Engineer: A loop tryptophan stands out at this site on a Post-SET domain-containing protein from Sordariomycetes.

The target: MAPIKPHWVQPSHPDIQEVIVNEAAFTTKSISKISLPPFGLFAKLEFPPCTMAPKPTYATVQMDRDKHFDLNSDLLYINHSCEPSLIFDTSSMTVIAGPKGLKPGDELTFFYPSTEWYMAQPFDCLCGAPTCRGRIAGARDMTSAQLEGMWLNRHIRDLLEERDAGLKAKQEANGTDGTDGTNGTDGTDGTGRVNGVDAAPKADPAPAPAGAQRRGPTSRELSGEMGGDTAVQV

The starting nanobody: QLQLVESGGGLVQAGGSLRLSCTASGSIGYAGWFRQGPGKEREFVASISSSGSSTYYVDSVKGRFTISRDNAKNTLYLQMNSLKSEDTAVYYCAALPYSTDESGVHWGKGTRVTVSS

Predicted structure:
């Protein structure tokens, strides 16, 4: 699947956001043009321009257990950070400043696992923060230690509780005799695959796509060129 | 609905100290203190990360005020030392809940602090 070309008028948020494009590195980043106190409103996620998406893509944001939406604006270019400047709060459909507040010139970022349960293309985070969580995936595939201290949307917290309860029930069933608690590939009801999408493939195919890069923090729209979600292969 | 209840306000002489508390009816994530002086807009005072590992302050209170939290008690604190008449305000607790049934930032009703000169 090709990267999404903007079908909206750019800039979409000229008073609050500047998008900086590095064509040579195939990266983008977003810069704040405003100051906000902690928890101040940066933007509303209104419909329109947002639209419900029938399937997740690298360009969607997950808003509930099984609902996704397209941003259809430059808000799409807001990258990941493990010390994010923004919170996407899908229960109020707002983007607000985090506990540091926001100053002009700050990079606009959010914690991708705070909205995304599953990501088809995990990445190694380059945010540079002392608290960097390393490899970033959907919350399903991150450890409790990697998620510690982060604000997470309700659908993510609920799904984590379900995953953790399933793992605990599995460990208790196995604890004394080691029966069909099985191989740890289960995460839901004690059988079947829970996280099997990214179980490491045994045979890794072609070597790297070229020295096309070193990606900075993965933009959701840029990573689509290399893989995409579960519905699309490169 | 998440409820935030502030306490510990009162009348104090300049140079004195007060400790404010904010008890939440449920788990809270990011949190902070704001204040509104007479005839002024509400302004930020201090904020704290969900784990308590990071704190932030407006310049006018740095070195005098300390924000902290006790997550086992769902309680946020503001220790205010070396109080000045400019600190006179209604102080509000603010928090993002962990429950998504509750939209956006939640606010307490405030506790009044009066610093006599």

How do they meet, numbering each chain sequentially?

Analyst: That tryptophan, target W151, lies against binder Y30 and L96, which both also touch target F39. The structures and outcomes here are all computed predictions, plausible but not measured. Each trial is compared with the best design so far, the reference.

Engineer: What about binder substitution S99T? The serine grazes target R157.

Analyst: The model rates it about the same. The threonine has no steady contact, so its extra methyl probably adds little.

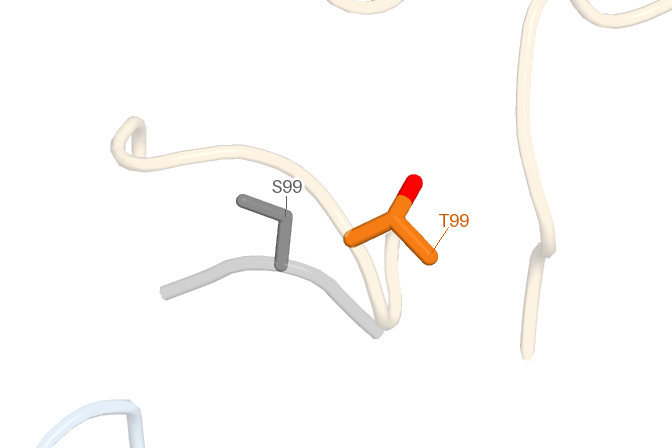
S99T, with the old binder overlaid on the new pose, old side chain gray and new orange; target residues, otherwise blue, are too distant to draw. Dashes in these pictures mark polar contacts in a single prediction; the text counts only contacts that most of the models share.

Engineer: And Y56M+Y98F? Y56 rests on target P99 and K100. Y98 lies against target W151 and R157, with a backbone hydrogen bond to the latter.

Analyst: It is far less likely to bind, by the model. No reliable pose emerges, and neither substitution can be singled out.

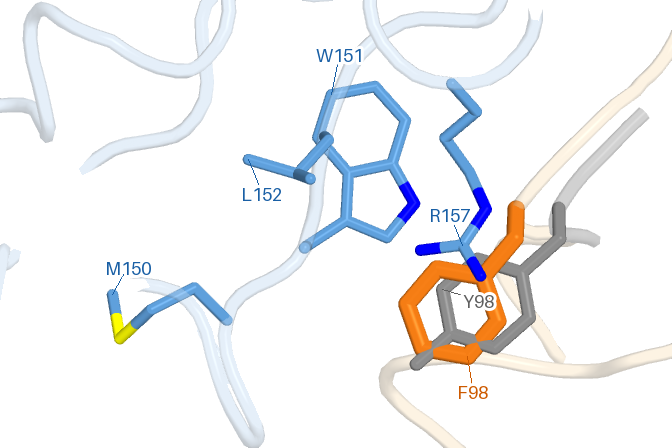
Y98F with target M150, W151, L152 and R157.

Engineer: How does D101T fare? The aspartate just reaches target R154.

Analyst: It ties in silico. The threonine brushes target S91 and R154, suggesting the negative charge contributes little.

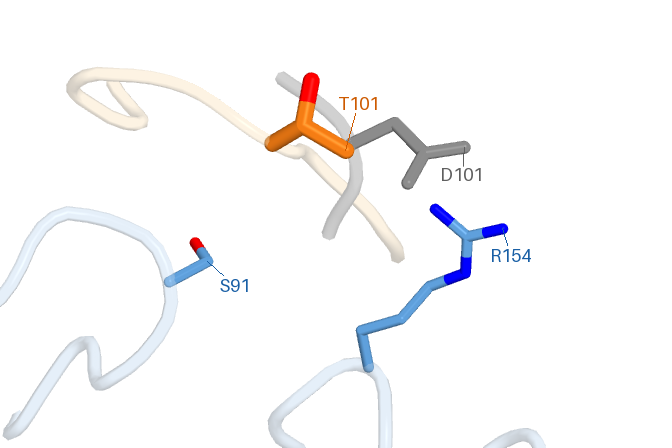
D101T with target S91 and R154.

Engineer: What if S99Y puts a ring where the serine grazes target R157?

Analyst: The prediction hardly moves. The tyrosine only skims target R157 and E161, apparently too lightly to matter.

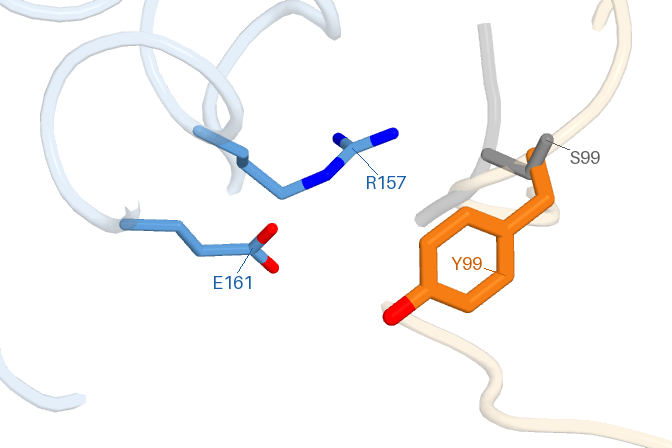
S99Y with target R157 and E161.

Engineer: Take L96W+Y98D. L96 sits against target F39, I96 and W151, and Y98 against target W151 and R157.

Analyst: The pair underperforms badly in silico, leaving the start as the reference. The pose is too uncertain to read. Tryptophan might crowd the leucine's hydrophobic patch, but the aspartate could also be responsible.

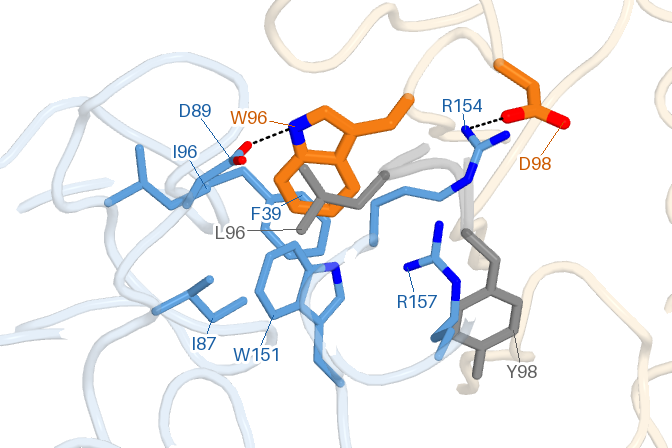
L96W+Y98D with target residues including F39, I96, W151 and R157.

Engineer: What about G29N+S51T? G29 lightly touches target W151, and S51 target G149.

Analyst: This is far more likely to bind, by the model, and becomes the reference. N29 lies against target W151 and hydrogen-bonds to the backbone of G149 and M150. Binder T51 has no steady contact, and Y98 loses its packing against target W151 and R157. An amide suits exposed loop backbone, which may explain the gain, though neither substitution is tested alone.

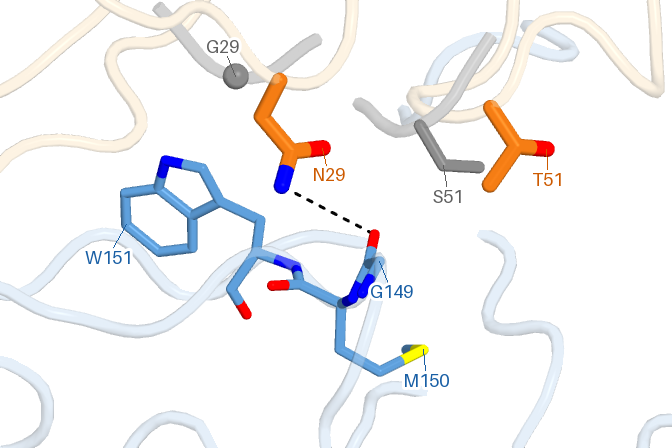
G29N+S51T with target G149, M150 and W151.

Engineer: From there, N29M+T100E? N29 holds that loop, and T100 now rests against target R157 and D158.

Analyst: It underperforms in silico and is dropped. M29 contacts target M150 and W151 without the hydrogen bonds, while E100 only grazes target R154. Binder L96 and Y98 regain packing on target I96 and R157, respectively. The lost hydrogen bonds or the looser contact at binder position 100 could outweigh that.

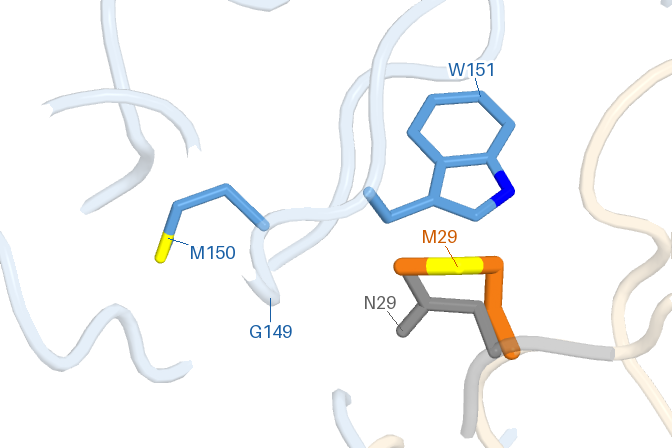
N29M with target G149, M150 and W151.

Engineer: And N29G+P97V? N29 has those same loop contacts, and P97 skims target W151 and R157.

Analyst: By the model, binding is far less likely, so the reference stands. G29 has no steady contact, and binder Y30 comes off target W151, although V97's backbone bonds to W151 and binder L96 gains target I87. Both substitutions add backbone freedom, so either might loosen the binding loops.

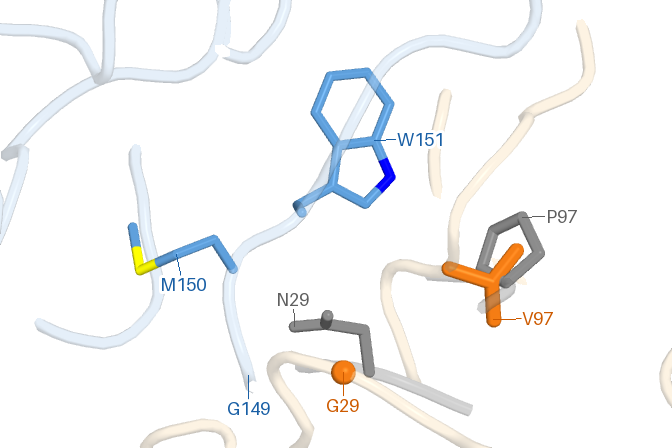
N29G+P97V with target G149, M150 and W151.

Engineer: What does Y98T do alone? Here the tyrosine only brushes target G149, M150 and R157.

Analyst: It outperforms the reference in silico and is carried forward. The binder gains backbone hydrogen bonds from T98 to target R157, P97 to target W151 and T100 to target R154. Removing a poorly seated ring plausibly lets the main chain settle against the target.

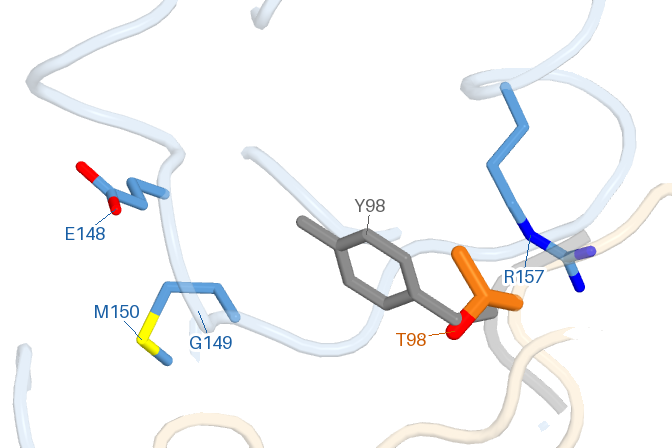
Y98T with target E148, G149, M150 and R157.

Engineer: How does S99T fare now that the serine's backbone bonds to target R157?

Analyst: It comes out level in silico. Threonine keeps that bond, which presumably needs no particular side chain.

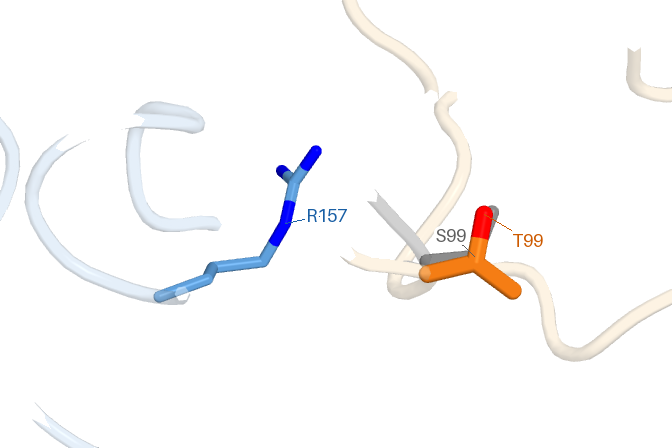
S99T with target R157.

Engineer: Consider S50G+T100W. S50 touches target G149 and bonds to its backbone. T100 contacts target D158, besides its backbone bond to R154.

Analyst: The model finds it about as likely to bind. G50 merely grazes target G149, while W100 keeps the backbone bond and lies against target R154 and D158. A loss and a gain may cancel, or both may be minor.

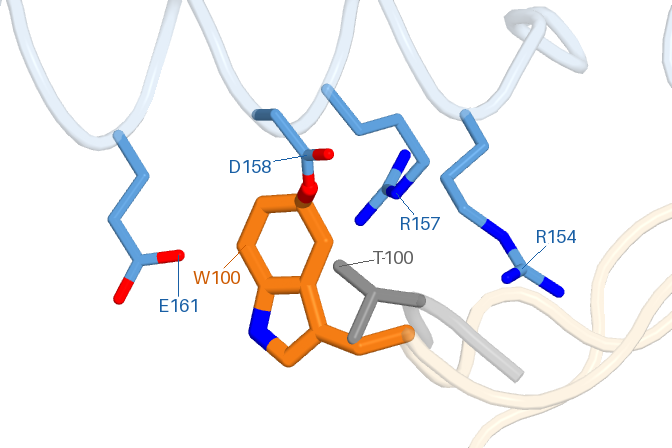
T100W with target R154, R157, D158 and E161.

Engineer: And S54G, where the serine has no lasting target contact?

Analyst: The prediction is essentially unchanged. Glycine makes no steady contact either, so the position seems peripheral. Binder E102 gains a backbone bond to target R157, without evident benefit.

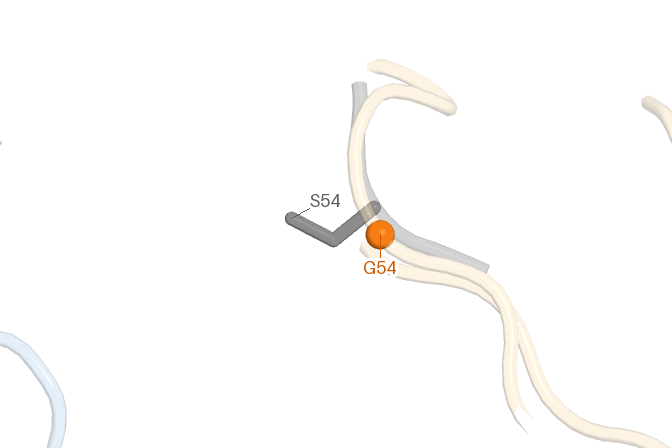
S54G, with no target residue near enough to draw.

Engineer: What about A31R+Y56F? A31 just reaches target F39, and Y56 rests on target P99 and K100.

Analyst: That design underperforms by a wide margin in silico and is set aside. R31 and F56 keep the same contacts, which leaves the drop unexplained. A bulky charge near the hydrophobic patch or the missing hydroxyl could be costly.

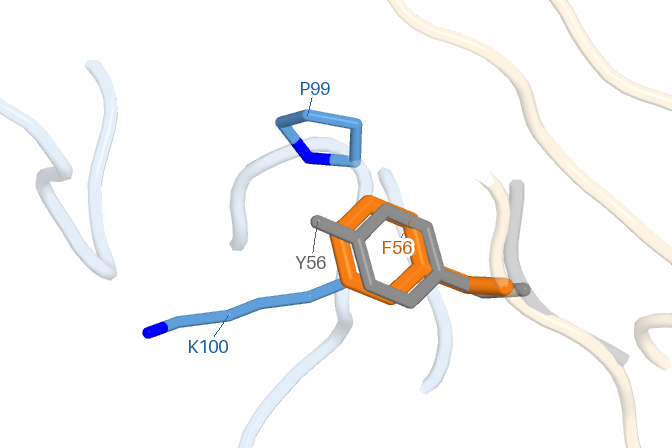
Y56F with target P99 and K100.

Engineer: And T98K? The threonine's backbone bonds to target R157.

Analyst: It matches the reference in silico without replacing it. K98 keeps the bond and binder E102 gains a backbone bond to the same arginine, while binder S50 loses its bond to target G149. Since lysine serves too, the earlier gain probably owes more to removing tyrosine than to adding threonine.

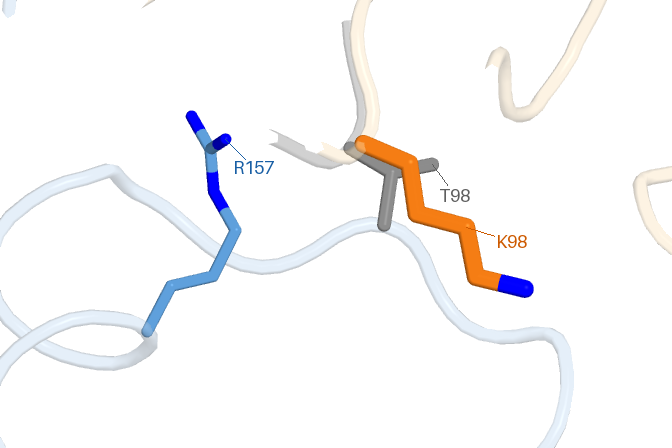
T98K with target R157.

Engineer: Which design is best overall?

Analyst: The one carrying G29N+S51T+Y98T. Its interface is confidently predicted, and by the model it is far more likely to bind than the start.

Its sequence: QLQLVESGGGLVQAGGSLRLSCTASGSINYAGWFRQGPGKEREFVASISSTGSSTYYVDSVKGRFTISRDNAKNTLYLQMNSLKSEDTAVYYCAALPTSTDESGVHWGKGTRVTVSS

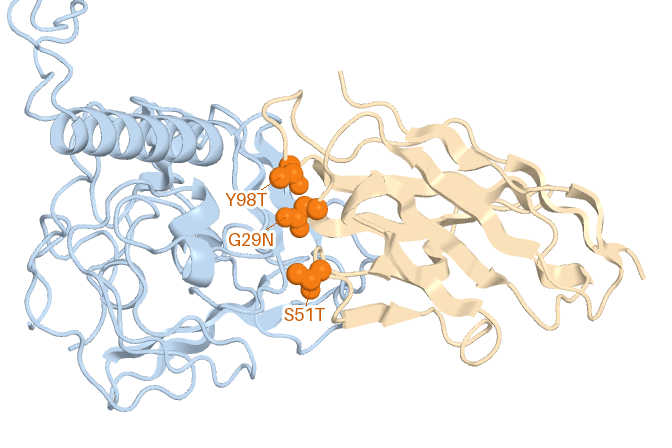
The final complex, target pale blue and binder pale orange, with the G29N+S51T+Y98T side chains as orange spheres.

Engineer: So what does this target want from a binder?

Analyst: The predictions favor a hydrophobic center edged with hydrogen bonds. Binder Y30, F34, A94 and V105 surround target F39, binder Y30 and L96 meet target W151, and binder F44 and Y56 cover target prolines. Most of these are never varied, so their roles are inferred from the pose.

At binder position 29, the predictions favor asparagine, which reaches the backbone beside target W151, though it arrives together with T51. Binder residues 97 to 100 bond through their main chain to target W151, R154 and R157. Threonine or lysine suits position 98 better than tyrosine, while 54, 99 and 101 tolerate the substitutions tried.

The changes to avoid, on the evidence of paired substitutions only, are methionine or glycine at 29, replacing Y56 and enlarging L96. Their partners, T100E, P97V, Y98F, A31R and Y98D, are equally suspect.